A proline in a loop of the target, a LexA family protein from Negativicutes, lies where three binding loops of the starting antibody Fv meet. Around it are hydrophobic strand residues and several charged side chains. A structure prediction model supplies all the structures and binding effects described here, and none comes from a laboratory test.

Target: MRIERRMVPIIGQFAAGKPILADEHIEACLPCEAGVHADFGLIVIGDSMIGADIHDGDVVFIRSQPIVDNGQIAAVRIDDDATLKRFYKNPDGCTLVSMNPKCPPMVFNSGNCDSIQIIGLAVAKYSLIKQ

Starting design: VH: EVQLVESGGGLVQPGKSLKLSCEASGFSISTIFIHWVRQAPGRGLESVAYIFTLIGLIKYADAVKGRFTVSRDNAKNLLFLQMNILKSEDTAMYYCARVSLRLQYWGQGTMVTVSS VL: DIQMTQSPSSLPASLGDRVTINCQASQDISSRINWYQQKPGKAPKLLIYYADSLVDGVPSRFSGSGSGRDSSFTISSLESEDIGSYYCQQLYEPPFTFGPGTKLEIK

Backbone model:
């Protein structure tokens, strides 16, 4: 059986309410390992996920889906910003956790769904070695 | 106020085309999941198409593949369902719905009747 | 496509009864299932998301459970306002298919 790579569009910058990839005008694509289903990539900005070994400048590959399982790392739109968070289901909502001890968890109860949208599951990462 | 409104339904002969619109207000359609769902009279809900607008990812139900096409105008906050080669079994109320973790918005629906 | 089955298809019941509706997927869908109520002539209304979480404002007599292939929806004590059709929907992979529905009627 042959393993085939897929080229995955990388969103270099995610502006609030204005996605970079409106019509498949993809300026950057990276290959993703054939055993990994990814639909797009995000470039990580900042250090909120360093506890998961995900660092500023890393590319994280995302599988598009509106819901993830408990404990998974999700790409999440919060208001107009996109970020990576570990998702936890609560009895009356959810908790989004950064993997950096300096970042407090975000707890969502009852009807504040308009402030968040899960946009996918983190499935792989790619780190460039900077010289 | 958050709202979805479908339009463009009507009576159409088999083999003809019809274009439905879904207008969103109170939120942007540019980074969301939207679902086209239909319901034949007296029947259950049936998925038609699923759209992730950020990357233009569209998945169609088998029954409509090759005949229906989703498109969008982000600036006008509109989604479209172009329905070609219509059949009597496409007769249904057509809804658009926003999909999220626990909050969903549904339109009122627009009726499509395919009849000679 | 993931096929969803749902039982029973029609459910006559009396006020105060405990009502259970079952849904089964053709493959493992984890707990990624929603339940909807639909009144005649109206759009569906989400009652339960993520298998067992109630939407805000939904009465506590409604509950859900499920993982793997099997899920269920329960009304602990049927009230007259609960008449309508009920649908499950998997959110594991697109197209996000629905069960065929259960028509709940008061005897």
């Amino acid at each position: 059986m042959r393993i085939e790579r897929r080229m995955v569009p990388i969103i270099g910058q995610f502006a609030a309410g204005k996605p970079i990839l409106a019509d498949e005008h993809i300026e950057a694509c990276l290959p993703c390992e054939a055993g990994v289903h990814a639909d797009f990539g995000l470039i990580v900005i900042g250090d909120s996920m360093i506890g998961a070994d995900i660092h500023d400048g890393d590319v994280v590959f995302i599988r598009s889906q509106p819901i993830v399982d408990n404990g998974q790392i999700a790409a999440v739109r919060i208001d107009d910003d996109a970020t990576l968070k570990r998702f936890y289901k609560n009895p009356d909502g959810c908790t989004l956790v950064s993997m950096n001890p300096k970042c407090p968890p975000m707890v969502f109860n009852s009807g504040n769904c308009d402030s968040i949208q899960i946009i996918g599951l983190a499935v792989a990462k790619y780190s460039l070695i900077k010289q | 106020e958050v709202q979805l409104v479908e339009s463009g339904g009507g009576l159409v002969q088999p083999g003809k085309s019809l274009k439905l619109s879904c207008e969103a207000s109170g939120f942007s359609i540019s980074t969301i999941f939207i679902h086209w769902v239909r319901q034949a009279p007296g029947r259950g809900l049936e998925s038609v198409a699923y759209i992730f607008t950020l990357i233009g990812l569209i998945k169609y139900a088998d029954a409509v593949k090759g005949r229906f096409t989703v498109s969008r105008d982000n600036a006008k906050n509109l989604l479209f369902l172009q329905m070609n080669i219509l059949k009597s079994e496409d007769t249904a109320m057509y809804y658009c719905a926003r999909v999220s973790l626990r909050l969903q918005y549904w339109g009122q629906g627009t009726m499509v009747t395919v009849s000679s | 496509d993931i096929q969803m089955t749902q039982s029973p298809s029609s459910l006559p019941a009396s006020l105060g009864d405990r009502v259970t509706i079952n849904c089964q997927a053709s493959q493992d869908i984890s707990s990624r299932i929603n339940w909807y109520q639909q009144k005649p002539g109206k759009a569906p209304k989400l009652l339960i998301y993520y298998a067992d979480s109630l939407v805000d404002g939904v009465p506590s007599r409604f509950s859900g459970s499920g993982s793997g292939r099997d899920s269920s929806f329960t009304i602990s004590s049927l009230e007259s306002e609960d008449i309508g059709s009920y649908y499950c929907q998997q959110l594991y992979e697109p197209p996000f298919t629905f069960g065929p529905g259960t028509k709940l009627e008061i005897k």

Binder residues carry H: or L: for the heavy or light chain, numbered sequentially along each, and target residues have no prefix. Each design is compared with the reference, the best design so far, which is initially the starting Fv.

## Design 1

H:S28N, H:S30K and H:R102K together reduce predicted binding sharply. In the reference, H:Ser28 has no stable contact, H:Ser30 rests on Pro19, and H:Arg102 in CDR-H3 hydrogen-bonds to the backbone of Asp92, Asn109 and Ser110. Lysine keeps arginine's charge with fewer hydrogen-bond donors, but the variant cannot be placed reliably, and the cause remains open.

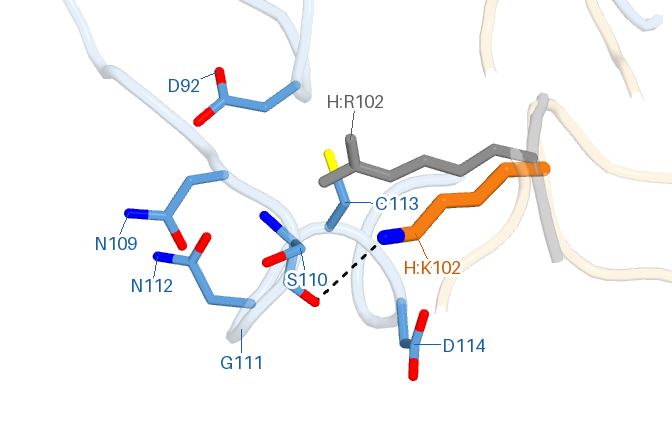
H:R102K near Asp92, Asn109 and Ser110, with the old side chain gray, the new one orange and target residues blue. Only one of the repeated predictions is pictured each time, with dashes for its possible hydrogen bonds; a bond that most other predictions lack is treated as absent in the text.

## Design 2

With H:L54D, L:R32I and L:F96A, the Fv is expected to be a much weaker binder. No dependable pose emerges. Aspartate puts a charge where H:Leu54 touched Ile11, Phe14 and Phe40, isoleucine cannot keep the L:Arg32 salt bridge to Asp69, and alanine removes the ring lying against Pro66. Any of these could contribute.

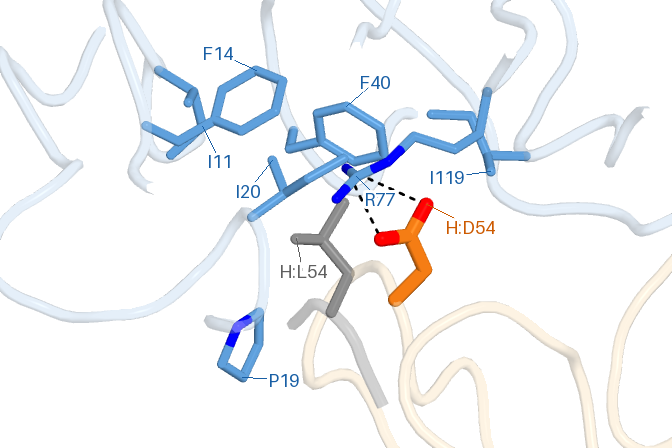
H:L54D beside Ile11, Phe14 and Phe40.

## Design 3

The pair H:L54I and L:Y50N gives a far poorer predicted binder, with an uncertain pose. Isoleucine stays hydrophobic but branches closer to the CDR-H2 backbone. In CDR-L2, L:Tyr50 covers Ile67, Phe87 and Lys89 and hydrogen-bonds to the backbone of Val68 and Asn70. Asparagine is probably too small to do both jobs, although its effect is not isolated.

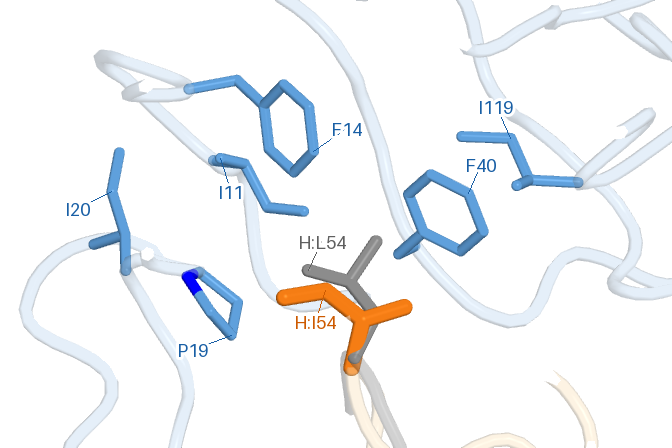
H:L54I near Ile11, Phe14 and Phe40, with the variant laid onto the reference pose.

## Design 4

H:V99G with L:Y50F is predicted to weaken binding greatly. Glycine removes the CDR-H3 side chain that meets Pro66 and may loosen the loop. Phenylalanine keeps the ring of L:Tyr50 but lacks its hydrogen-bonding hydroxyl. Without a trustworthy pose, the two losses cannot be weighed.

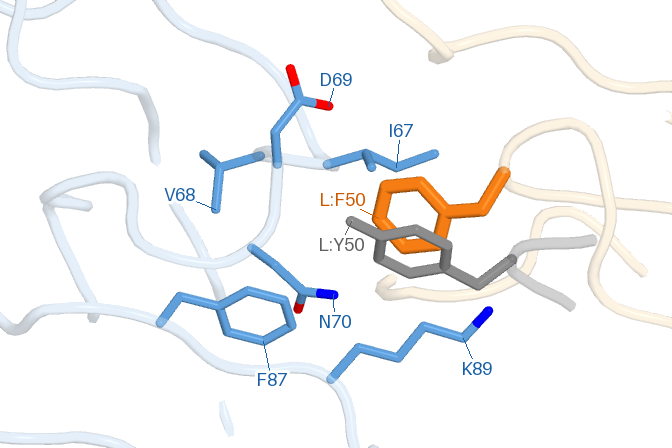
L:Y50F beside Ile67, Val68, Asn70, Phe87 and Lys89.

## Design 5

The design carrying H:S100R and L:Y50E is markedly inferior by the score, and its placement is unresolved. H:Ser100 only grazes Gln117, and arginine adds bulk and charge there. Glutamate could pair with Lys89, but would cover Ile67 and Phe87 poorly compared with an aromatic ring.

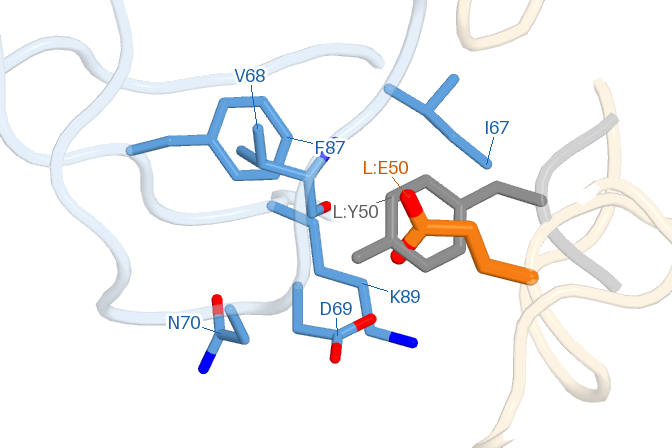
L:Y50E near Ile67, Phe87 and Lys89.

## Design 6

After H:Y50W and L:R32F, predicted binding is essentially unchanged. H:Trp50 brushes Ser64, much as the tyrosine brushed Pro66. In CDR-L1, L:Phe32 gives up the salt bridge and instead lies along Ile67, Val68 and Asp69, so broader packing may offset the lost charge pair. The reference is retained.

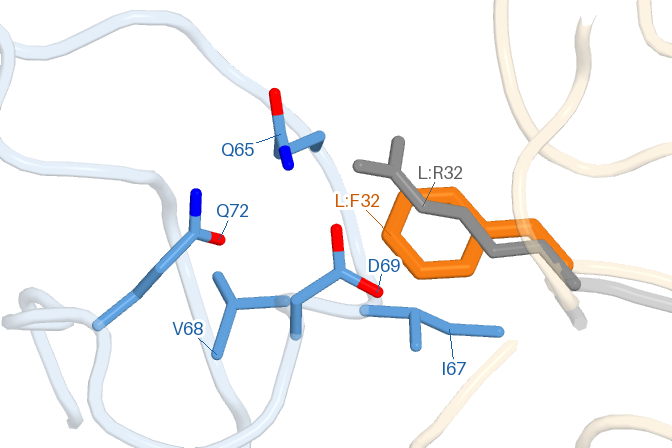
L:R32F against Ile67, Val68 and Asp69.

## Design 7

H:L101W alone improves predicted binding. The leucine in CDR-H3 reached only Ile67 and Phe87. Tryptophan keeps both, extends to Gly93, Cys94, Cys113 and Ile118, and hydrogen-bonds to the Ile116 backbone, while its own backbone pairs with that of Pro66. The large indole appears to fill a mostly hydrophobic pocket that leucine left partly empty.

Nearby, H:Arg102 forms a salt bridge with Asp114, and H:Leu54 now sits against Ile11 and Leu21. This design becomes the reference.

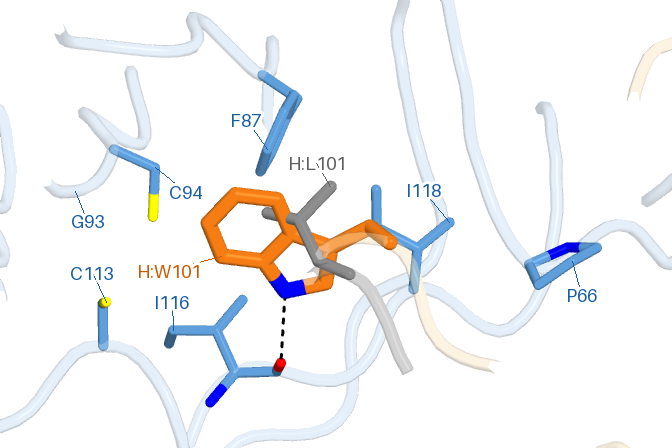
H:L101W among Pro66, Phe87, Cys94, Cys113, Ile116 and Ile118.

## Design 8

The single substitution H:L54F reduces predicted binding severely. The residue leaves Ile11 and Leu21 for Phe14, Ile20, Arg77 and Ile119, and CDR-H2 gains backbone hydrogen bonds to Ile20 and Leu21. However, H:Phe52 loses Phe40, H:Phe33 loses Ser64, and H:Thr31 loses its bond to Gln117. In this setting, accommodating the ring may disturb its neighbours more than the new contacts repay.

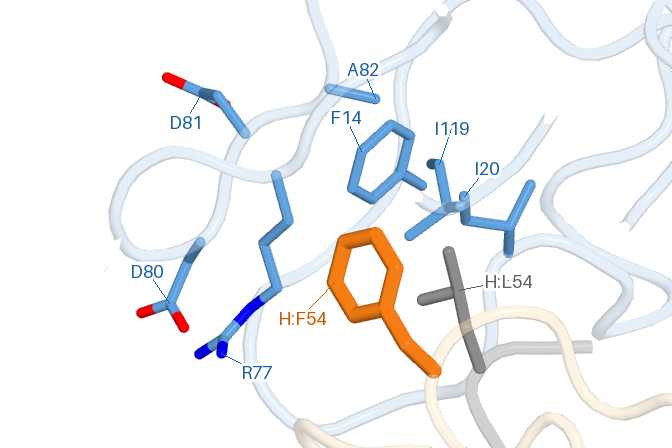
H:L54F near Phe14, Ile20, Arg77 and Ile119, with the old binder laid onto the new pose.

## Design 9

Combining H:L54N and L:Y50W yields a poorer predicted binder. H:Asn54 trades hydrophobic contact with Ile11 and Leu21 for packing against Pro19 and Ile20 and hydrogen bonds to the Ile20 backbone. L:Trp50 keeps the tyrosine's packing partners, adds Asp69 and bonds to Lys89 through its backbone, but loses the hydrogen bond to Val68. Either exchange could be unfavorable.

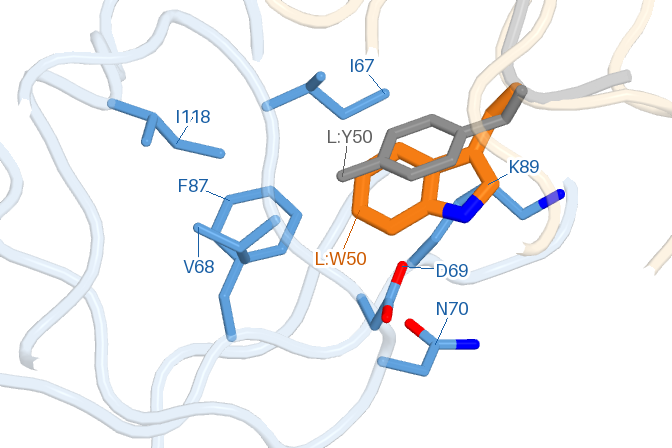
L:Y50W against Ile67, Val68, Asp69, Phe87 and Lys89.

## Design 10

H:F52P and H:L54R are together predicted to weaken binding. H:Phe52 lay against Phe40, Ser64 and Ile119, whereas proline hardly reaches Ser64 and may constrain CDR-H2. H:Arg54 turns from its hydrophobic partners to a salt bridge with Asp23, and H:Ile55 and H:Leu57 lose Asp39. The new charge pair seems insufficient to compensate for the altered loop.

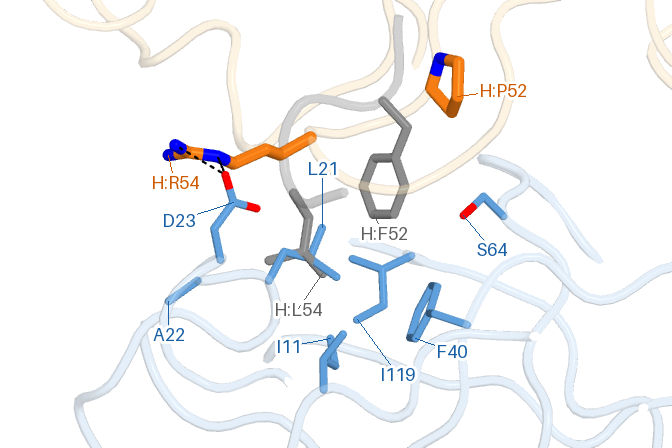
H:L54R and H:F52P near Asp23, Phe40, Ser64 and Ile119.

## Design 11

A much weaker binder is expected from H:V99D, H:L103Y and L:Y50E. H:Tyr103 adds Cys113 to the leucine's contact with Asp114, but H:Asp99 barely reaches Pro66, and H:Trp101 loses its backbone bond there. L:Glu50 forms a salt bridge with Lys89 while abandoning Ile67, Val68 and Phe87. Replacing nonpolar packing with carboxylates on both sides of this target loop is a plausible cause.

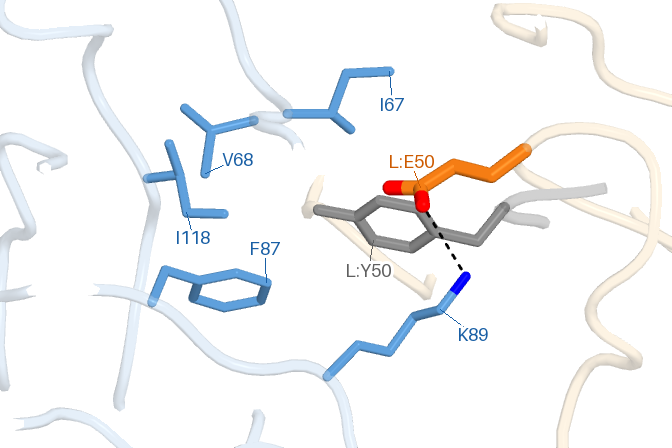
L:Y50E beside Lys89, Ile67, Val68 and Phe87.

## Design 12

With H:F52D and L:F96Y, predicted binding is improved. H:Asp52 exchanges the ring's packing against Phe40, Ser64 and Ile119 for a hydrogen bond to Ser64. H:Leu54 moves from Ile11 onto Ile119, and H:Ile55 gains Leu21 and Ser64. In CDR-L3, L:Tyr96 preserves the Pro66 contact.

A short hydrogen-bond acceptor may suit Ser64 while letting its neighbours cover the hydrophobic surface, though neither substitution is tested alone. Both enter the reference.

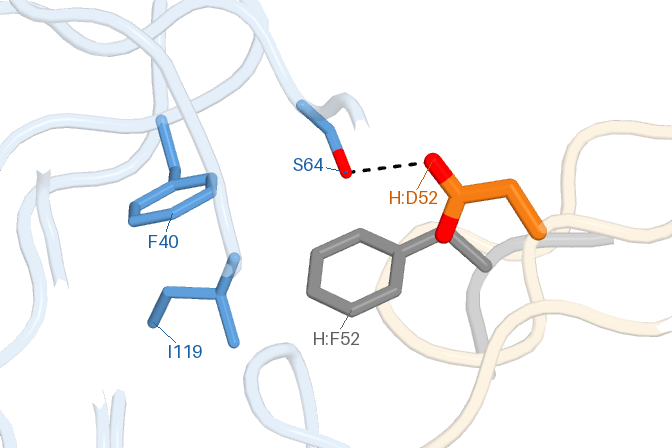
H:F52D beside Ser64, Phe40 and Ile119.

## Design 13

The combination of H:T53N, H:R102A and H:L103S is superior by the score. H:Asn53, like the threonine, only skims Pro19. H:Ala102 loses the Asp114 salt bridge and most contact with Cys113, and H:Ser103 largely withdraws from Asp114.

The gains lie elsewhere: L:Tyr49 hydrogen-bonds to Ser110, L:Ser53 bonds to the Pro91 backbone, and H:Trp101 packs against Ile116 in place of its hydrogen bond. Smaller CDR-H3 side chains may let the light chain settle closer. All three substitutions are carried forward, with their individual shares unknown.

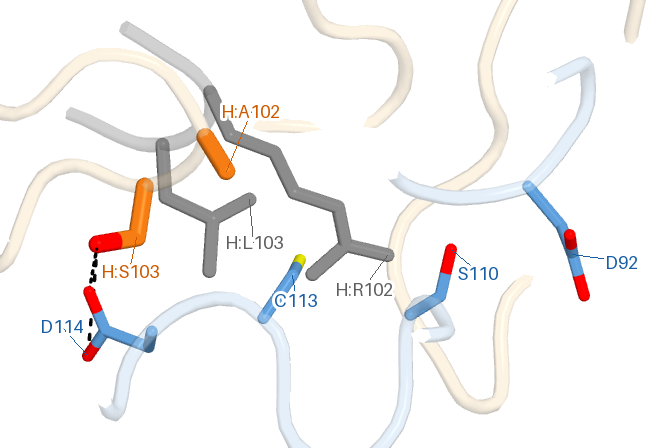
H:R102A and H:L103S near Ser110, Cys113 and Asp114.

## Design 14

H:I32F with H:L54F leaves predicted binding about level. In CDR-H1, H:Phe32 packs against Gln117, which isoleucine scarcely touched. H:Phe54 adds Ile20 and Phe40 to Ile119, while H:Ile55 loses Ser64 and H:Val99 loses Pro66. The contrast with design 8 suggests that the cost of this ring depends on its surroundings, perhaps on the room left by H:F52D. The reference stands.

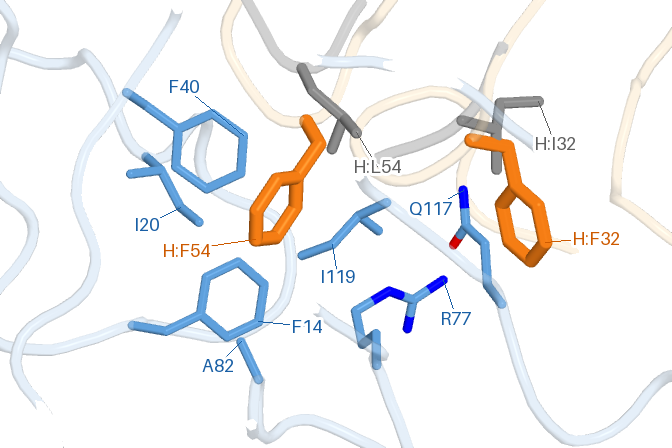
H:L54F and H:I32F near Ile20, Phe40, Gln117 and Ile119.

## Design 15

On its own, H:I32F leaves predicted binding effectively unchanged. The ring reaches Arg77 and Gln117, and H:Arg98 gains a salt bridge with Asp114, but H:Ile55 loses Ser64 and L:Tyr49 loses its bond to Ser110. These changes appear to cancel, and the substitution is not kept.

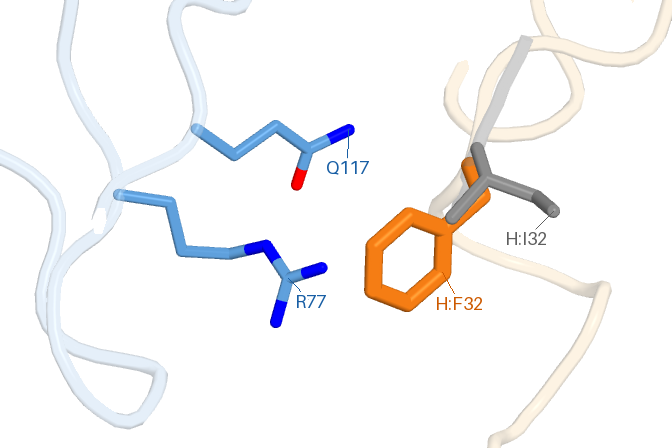
H:I32F beside Arg77 and Gln117.

## The best design and the target's preferences

Design 13 is the best overall, a far better predicted binder than the start, with a confidently modelled interface. It carries H:F52D, H:T53N, H:L101W, H:R102A, H:L103S and L:F96Y.

Final design: VH: EVQLVESGGGLVQPGKSLKLSCEASGFSISTIFIHWVRQAPGRGLESVAYIDNLIGLIKYADAVKGRFTVSRDNAKNLLFLQMNILKSEDTAMYYCARVSWASQYWGQGTMVTVSS VL: DIQMTQSPSSLPASLGDRVTINCQASQDISSRINWYQQKPGKAPKLLIYYADSLVDGVPSRFSGSGSGRDSSFTISSLESEDIGSYYCQQLYEPPYTFGPGTKLEIK

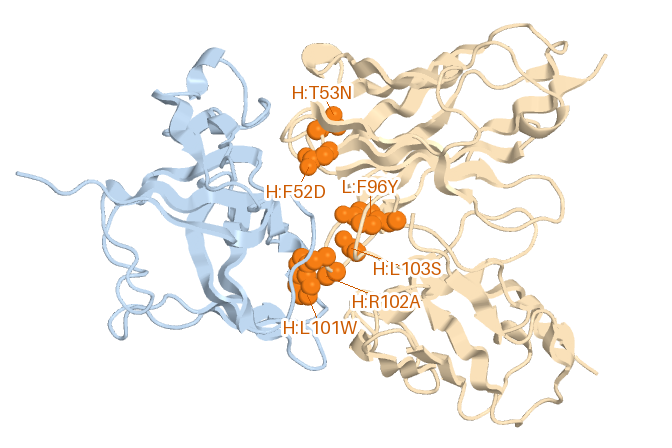
The final complex, with the target pale blue, the binder pale orange and side chains differing from the start as orange spheres.

The predictions most clearly favor tryptophan at H:101, in the pocket formed by Ile67, Phe87, Cys94, Cys113, Ile116 and Ile118. Around Pro66, the best design retains nonpolar packing from H:Phe33, H:Val99 and L:Tyr96. Tyrosine appears preferred at L:50, where it combines a ring with backbone hydrogen bonding. Every design replacing it fares worse, although each also carries other substitutions.

On evidence from combined substitutions, the predictions also favor a short polar residue at H:52 facing Ser64, and small side chains at H:102 and H:103. Aliphatic residues remain at H:54 and H:55, covering Ile119, Leu21 and Phe40. Polar contacts to Asp69, Lys89, Ser110 and Asp114 complete the site, though the L:Arg32 salt bridge seems replaceable.

The predictions argue against charged or polar residues at H:54, against glycine or aspartate at H:99, and against trading hydrophobic packing at L:50 for a salt bridge. Extra aromatic bulk at H:32 or H:54 adds contacts without a predicted benefit.